# Minibinder design against an exonuclease domain-containing protein

Target, an exonuclease domain-containing protein from Alteromonadales: MKIFDPRFYGNLNSSNFDVTGKLITIDIESSGISKNGYPIEVGWYSKDSTGSFLIKPEPDWLENGFWCKYAESHVHGITKKMLLRKGIDVVSAANMLNEVLGDSVVVCDVVEFDGTWLTQLFAKANVNPSFKLIGHIELIDFKKRTGCHLIKSFSELQNTVNKTHRAQDDAKQLHENMLKVTEHIA

Starting binder: MSLKDIEEILLANFKEFVKKNGDTSIDKFVDYFQKFGFTDEEKQKRTKKLIKNIFKKVKKERK

Predicted starting complex, target first:
């Protein structure tokens, strides 16, 4: 099974990105940054749809996975107990993402990490993703090549938040930042 | 997780790695925590480079 096809990211052209006029962002929280980390929460945001869910850990993730206490305490605030109580199974999670995202191009903050966690989710579910994933850097580079003037530094916008964030709120913030950064000056 | 959150977590993980293993390098830490997201060798190399650049950025900003 092909879980994610990374050939799409970095392969934008002027006709592909804004063909629908929609920007959809996604954010993933993980148990920790490690080869044994696993996804624990997904959130998305667009003009038409927003939502989130916790992911019930698979048994092998609970038994053999990496849980970073620093990430729990300082970043996401999600406990294993919350995942077991409120999380949905990986098949339901993957199918819901395919339903809400369709065949769109979805933007994340750092494709190397968000892509990793989405790959783990869809692999465990044995479901093929219907959407494509790119990072915000790829979108910014695409906009520069097509003549857009960037009006704000993306890093400056990201530095305005000091609170622990959940995936839906972070997806919304990324969405707002991408709109601000890529606005065209007439 | 935002890029800033990732930077914080990586720094914390590196500090714990140094405590457990003594005087060590970022290259050894990256080799220990490799294989994020992509299974092919080229993508793994890209991830290692990204992590190294994050540590360079954090070191510069803390001066």
């Amino acid at each position: 099974m092909k879980i994610f096809d990374p050939r799409f990211y970095g392969n934008l052209n002027s006709s592909n990105f804004d063909v629908t006029g929609k920007l959809i962002t996604i954010d993933i929280e993980s148990s920790g940054i490690s080869k044994n980390g696993y996804p624990i929460e997904v959130g998305w945001y667009s003009k038409d749809s927003t939502g989130s869910f916790l992911i019930k850990p698979e048994p092998d993730w609970l038994e053999n996975g990496f849980w970073c206490k620093y990430a729990e305490s300082h970043v996401h605030g999600i406990t294993k107990k919350m995942l077991l109580r409120k999380g949905i199974d990986v098949v339901s999670a993957a199918n819901m993402l395919n339903e809400v995202l369709g065949d769109s191009v979805v933007v994340c903050d750092v494709v190397e990490f968000d892509g990793t966690w989405l790959t783990q989710l869809f692999a465990k579910a044995n479901v093929n993703p219907s959407f494509k994933l790119i990072g915000h850097i790829e979108l910014i580079d695409f906009k520069k090549r097509t003549g857009c003037h960037l009006i704000k530094s993306f890093s400056e916008l990201q530095n305005t938040v000091n609170k622990t964030h959940r995936a839906q709120d972070d997806a919304k913030q990324l969405h707002e930042n991408m709109l601000k950064v890529t606005e065209h000056i007439a | 997780m935002s890029l800033k959150d990732i930077e914080e977590i990586l720094l914390a993980n590196f500090k714990e790695f140094v405590k457990k293993n003594g005087d060590t390098s970022i290259d050894k830490f990256v080799d220990y925590f490799q294989k994020f997201g992509f299974t092919d060798e080229e993508k793994q190399k890209r991830t290692k480079k990204l992590i190294k650049n994050i540590f360079k950025k954090v070191k510069k900003e803390r001066k």

All structures and binding outcomes here are computer predictions, and none has been measured.

Round 1. The starting binder is the template, and the mutation is I9V. In the first helix, I9 lies against target I33, Y70, A71 and V75. The modelled interface is essentially unchanged, so the template stays. Valine no longer reaches target V75 but keeps the other partners, suggesting that the extra methyl of isoleucine matters little.

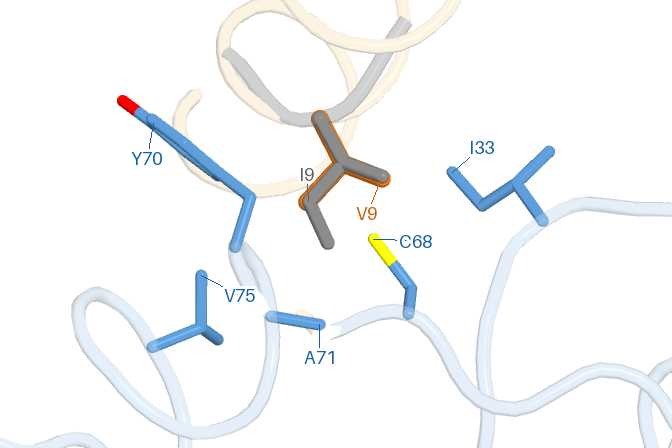
I9V beside target I33, Y70, A71 and V75, with the old side chain gray, the new one orange and target residues blue. The close-ups each come from a single predicted structure, whose polar contacts are dashed; the text follows the consensus of the predictions, so the two can differ.

Round 2. The mutations are I9V/Y32K/Q34I/K43A. I9 sits as before, Y32 and Q34 in the second helix have no steady target contact, and K43 in the third rests on target P6. The set is computed to be favorable and becomes the template. I34 now meets target I33, K32 grazes target K35, and A43 still touches target P6. Binder F33 gains a backbone hydrogen bond with target K35 and contact with F66, while binder I51 reaches target F113. A better-seated second helix may explain the gain, though no single mutation can be credited.

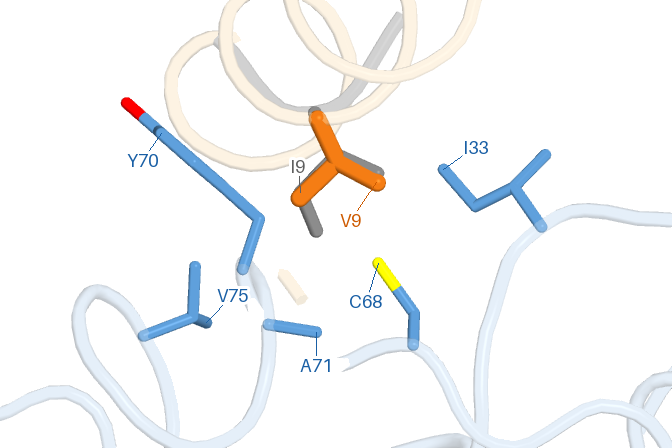
I9V with target I33, C68, Y70, A71 and V75.

Round 3. I51L alters a third-helix residue that leans on target F113. The modelled interface deteriorates, and I51 stays. Leucine only brushes the ring, and binder F33 loses its new contacts with target K35 and F66. The branching of isoleucine probably fits this spot better.

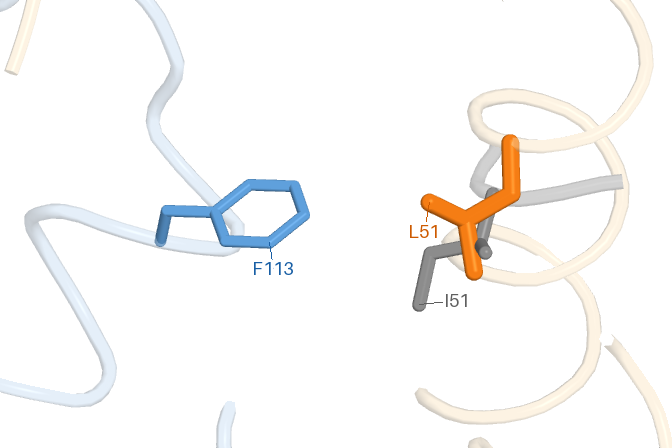
I51L beside target F113.

Round 4. In E8P/A12V/T39N, E8 grazes target Y70, A12 rests against it, and the loop residue T39 has no steady partner. The modelled interface improves, and all three mutations enter the template. P8 and V12 both sit against target Y70, while N39 just reaches target I3. Binder K32 also gains a backbone hydrogen bond to target K35. More nonpolar surface against the tyrosine ring is a plausible cause, but the mutations are not tested separately.

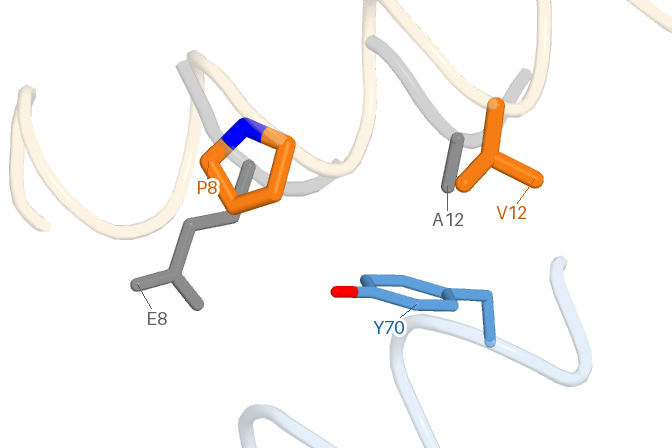
E8P and A12V next to target Y70.

Round 5. N13E replaces a first-helix residue in light contact with target I33, F66 and C68. This is computed to be unfavorable and is dropped. Glutamate presses more closely on these residues and hydrogen-bonds to the backbone of target I33 and to S34. However, binder K32 and F33 lose backbone hydrogen bonds to target K35 and S34, respectively. The new bonds may come at the expense of the second helix's hold on this loop.

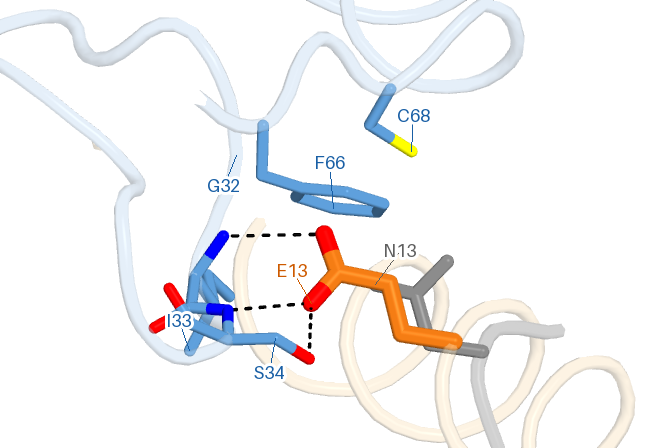
N13E among target I33, S34, F66 and C68.

Round 6. Next is F33L/F38L/A43Y. F33 contacts target S34, K35 and F66, the loop residue F38 lies on target I3, T116 and T119, and A43 has no steady contact in this template. The modelled interface deteriorates sharply, and the set is discarded. L33 touches only target I33, and L38 and Y43 both settle on target F4. Losing the broad aromatic surfaces is a likely cost, although the added bulk at 43 could contribute.

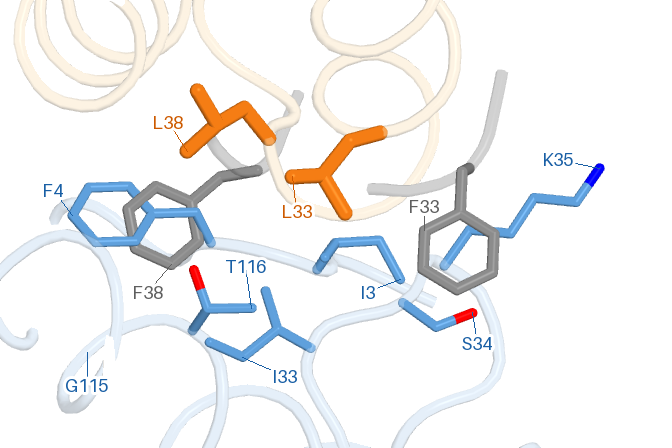
F33L and F38L with target I3, F4, I33, S34, K35 and T116.

Round 7. E42D shortens a third-helix side chain with no steady target contact. The change is computed to be neutral, and the template keeps E42. Aspartate finds no partner either and retains the charge, which probably explains the indifference.

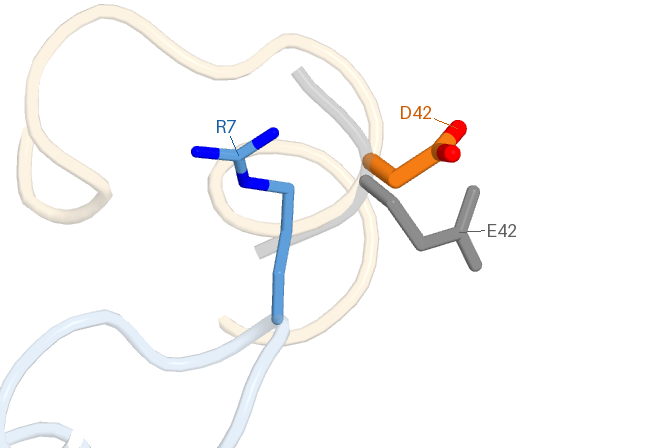
E42D near target R7.

Round 8. M1H changes the binder's first residue, whose backbone hydrogen-bonds to target D27 and I28 while its side chain nestles against I33, V75 and W117. The result is computed to be strongly unfavorable, so M1 remains. Histidine keeps the backbone bonds and adds hydrogen bonds to target E29 and S30, but gives up the hydrophobic contacts. Polar bonds apparently cannot replace the flexible, greasy methionine here.

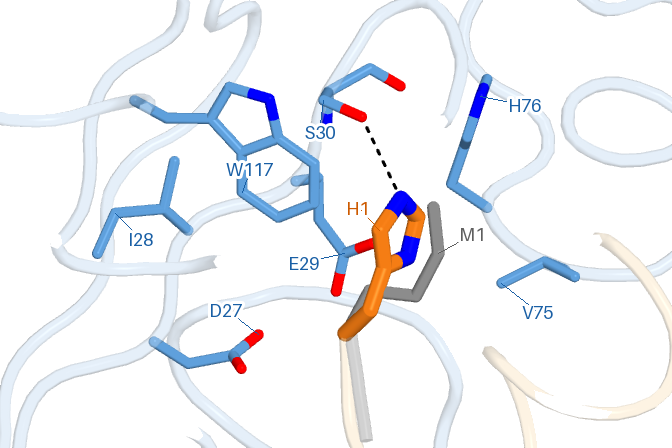
M1H with target D27, I28, E29, S30, V75 and W117.

Round 9. I34G removes a side chain that touches target I33, at a position whose backbone bonds with target K35. The modelled interface deteriorates, and the template is kept. Glycine makes no steady contact, and binder K32 and F33 also lose their backbone bonds to the target loop. Isoleucine probably helps hold this segment in place, whereas glycine offers no packing and tends to loosen helices.

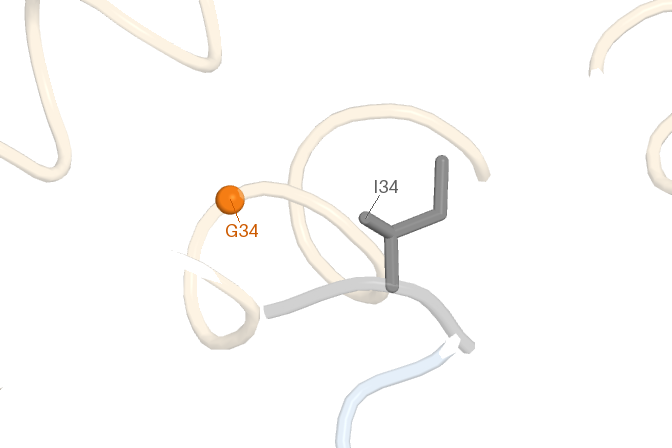
I34G, with the old binder laid onto the new pose.

Round 10. The mutations are M1T/V12I/D40N/T47N. M1 occupies its hydrophobic site, V12 rests on target Y70, D40 skims target D5, and T47 touches target E112. The combination is computed to be highly unfavorable and is set aside. No reliable bound arrangement emerges, so new contacts cannot be read. Loss of methionine is a reasonable suspect given round 8, but the other mutations may share the blame.

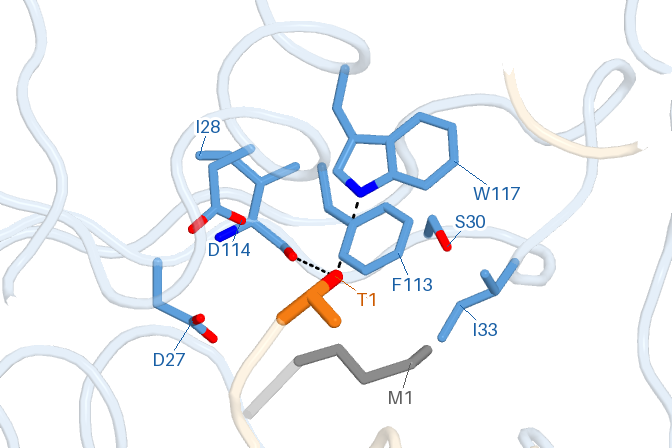
M1T with target D27, I28, S30, I33, F113 and W117.

Round 11. I34V/F36Y/F38I/R46K spans the second helix to the third. I34 and F38 sit as described, F36 contacts target I33, S34, F113, T116 and W117, and R46 lies on target Y9 and forms a salt bridge with E112. The modelled interface deteriorates greatly, and none is kept. V34 retains only its backbone bond, Y36 touches just target F113 and T116, I38 just T116, and K46 loses the salt bridge. Each substitution is conservative, yet each sheds contacts, so the damage may be cumulative.

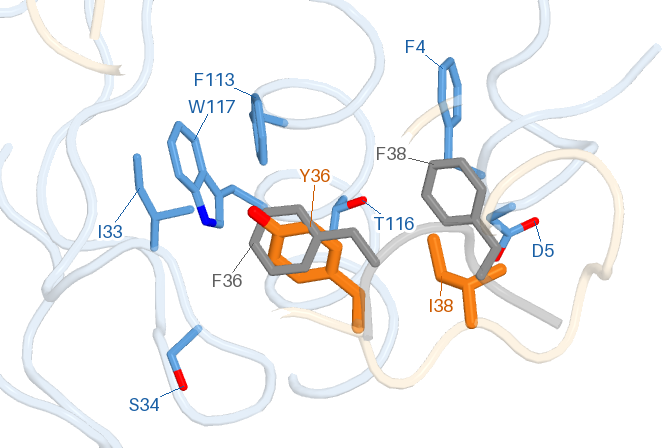
F36Y and F38I with target F4, I33, S34, F113, T116 and W117.

Round 12. I6Y/V9K/V12D alters one face of the first helix. I6 fits against target I33, V110 and F113, V9 against I33, Y70 and A71, and V12 against Y70. These mutations are computed to be severely unfavorable and are rejected. The binder's placement becomes too uncertain to assign contacts. A bulky ring and two charges probably suit this largely nonpolar surface poorly, though their separate effects are unknown.

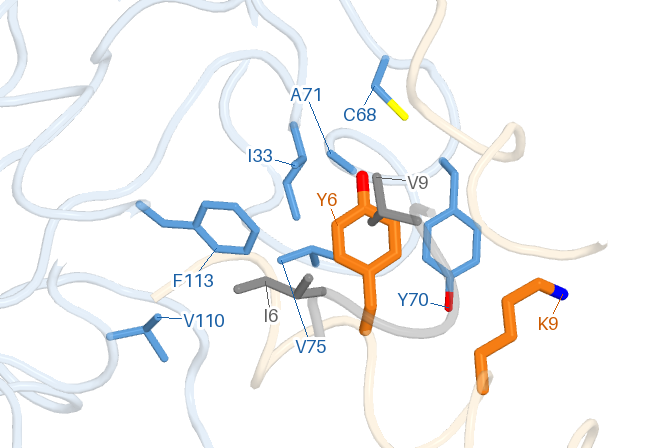
I6Y and V9K with target I33, Y70, A71, V110 and F113.

Round 13. K4N replaces a first-helix lysine that only skims target Q158 and N159. The modelled interface improves, making this the new template. Asparagine lies against target Q158 and hydrogen-bonds to its backbone, so a short amide seems better matched than a long, mobile lysine. Farther away, binder E42 gains contact with target M1, and binder A43 and R46 with target I3.

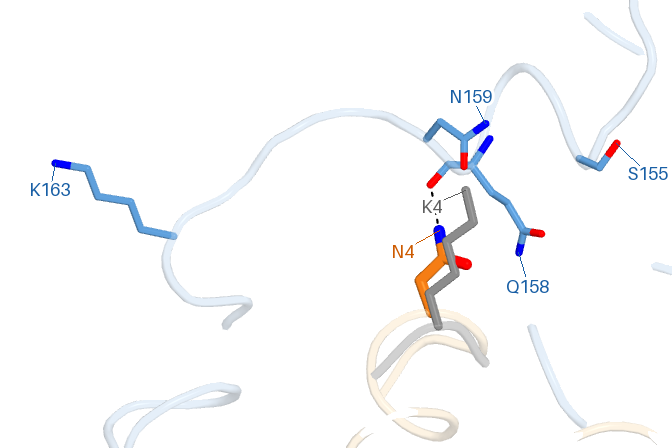
K4N beside target Q158 and N159.

Round 14. K32F changes a residue that engages target K35 through a backbone hydrogen bond. It is computed to be unfavorable, and K32 stays. That bond survives, but binder V9, E42 and A43 lose contact with target A71, M1 and I3, respectively. The local contacts do not explain the result.

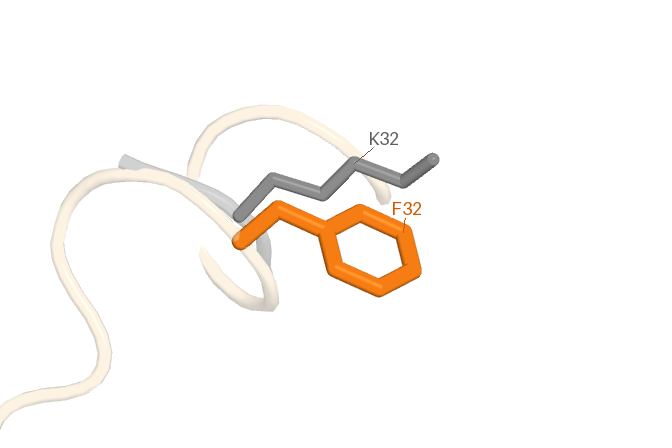
K32F on the binder, with no target residue close enough to be drawn.

Round 15. I34R puts a long, charged side chain where isoleucine meets target I33 and bonds through its backbone with K35. The modelled interface deteriorates markedly, and I34 is retained. Arginine finds no steady contact, and the hydrogen bonds from binder N4, K32 and F33 to target Q158, K35 and S34 disappear. As with glycine, lost hydrophobic packing is a likely cause, perhaps compounded by positive charge near target K35.

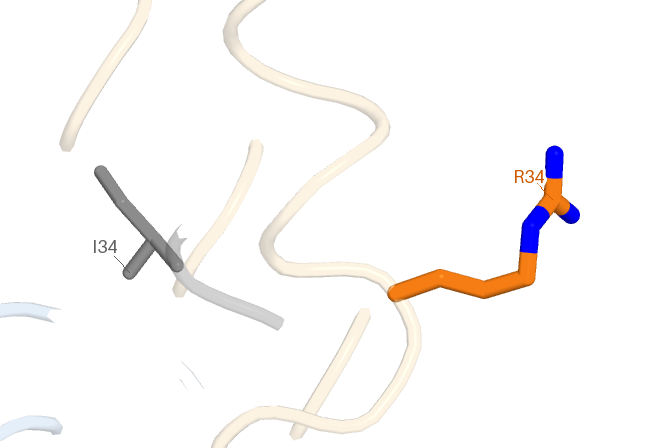
I34R, with the old binder laid onto the new pose.

The best design is the round 13 template, carrying K4N/E8P/I9V/A12V/Y32K/Q34I/T39N/K43A. It is predicted to be far better than the starting binder, with a confidently modelled interface.

Final binder: MSLNDIEPVLLVNFKEFVKKNGDTSIDKFVDKFIKFGFNDEEAQKRTKKLIKNIFKKVKKERK

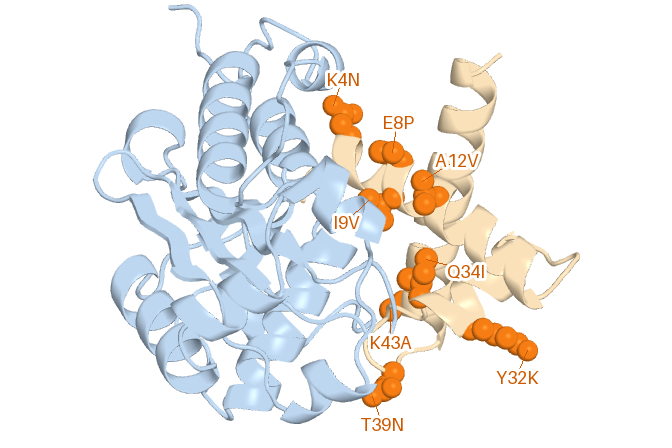
The final complex, with the target pale blue, the binder pale orange and side chains that differ from the start as orange spheres.

The predictions favor a hydrophobic interface edged with hydrogen bonds. At binder position 1 they favor methionine, with its side chain against target I33, V75 and W117 and its backbone bonded to D27 and I28. The first helix presents nonpolar I6, P8, V9 and V12 to the surface formed by target I33, Y70, V110 and F113, and isoleucine serves about equally at 9. Asparagine at 4 reaches the backbone of target Q158.

Along the target's I33–K35 loop, the predictions favor isoleucine at binder position 34 and intact backbone bonds from 32 through 34, with lysine preferred to phenylalanine at 32. Isoleucine also beats leucine at 51, against target F113. Binder F33, F36, F38 and R46, the last salt-bridged to target E112 and E138, appear worth keeping, although they are changed only in groups.

The predictions disfavor histidine at binder position 1, glutamate at 13, glycine or arginine at 34, and combined bulk and charge on the first helix's nonpolar face. Extra hydrogen bonds are not computed to help here when they displace existing packing or backbone contacts.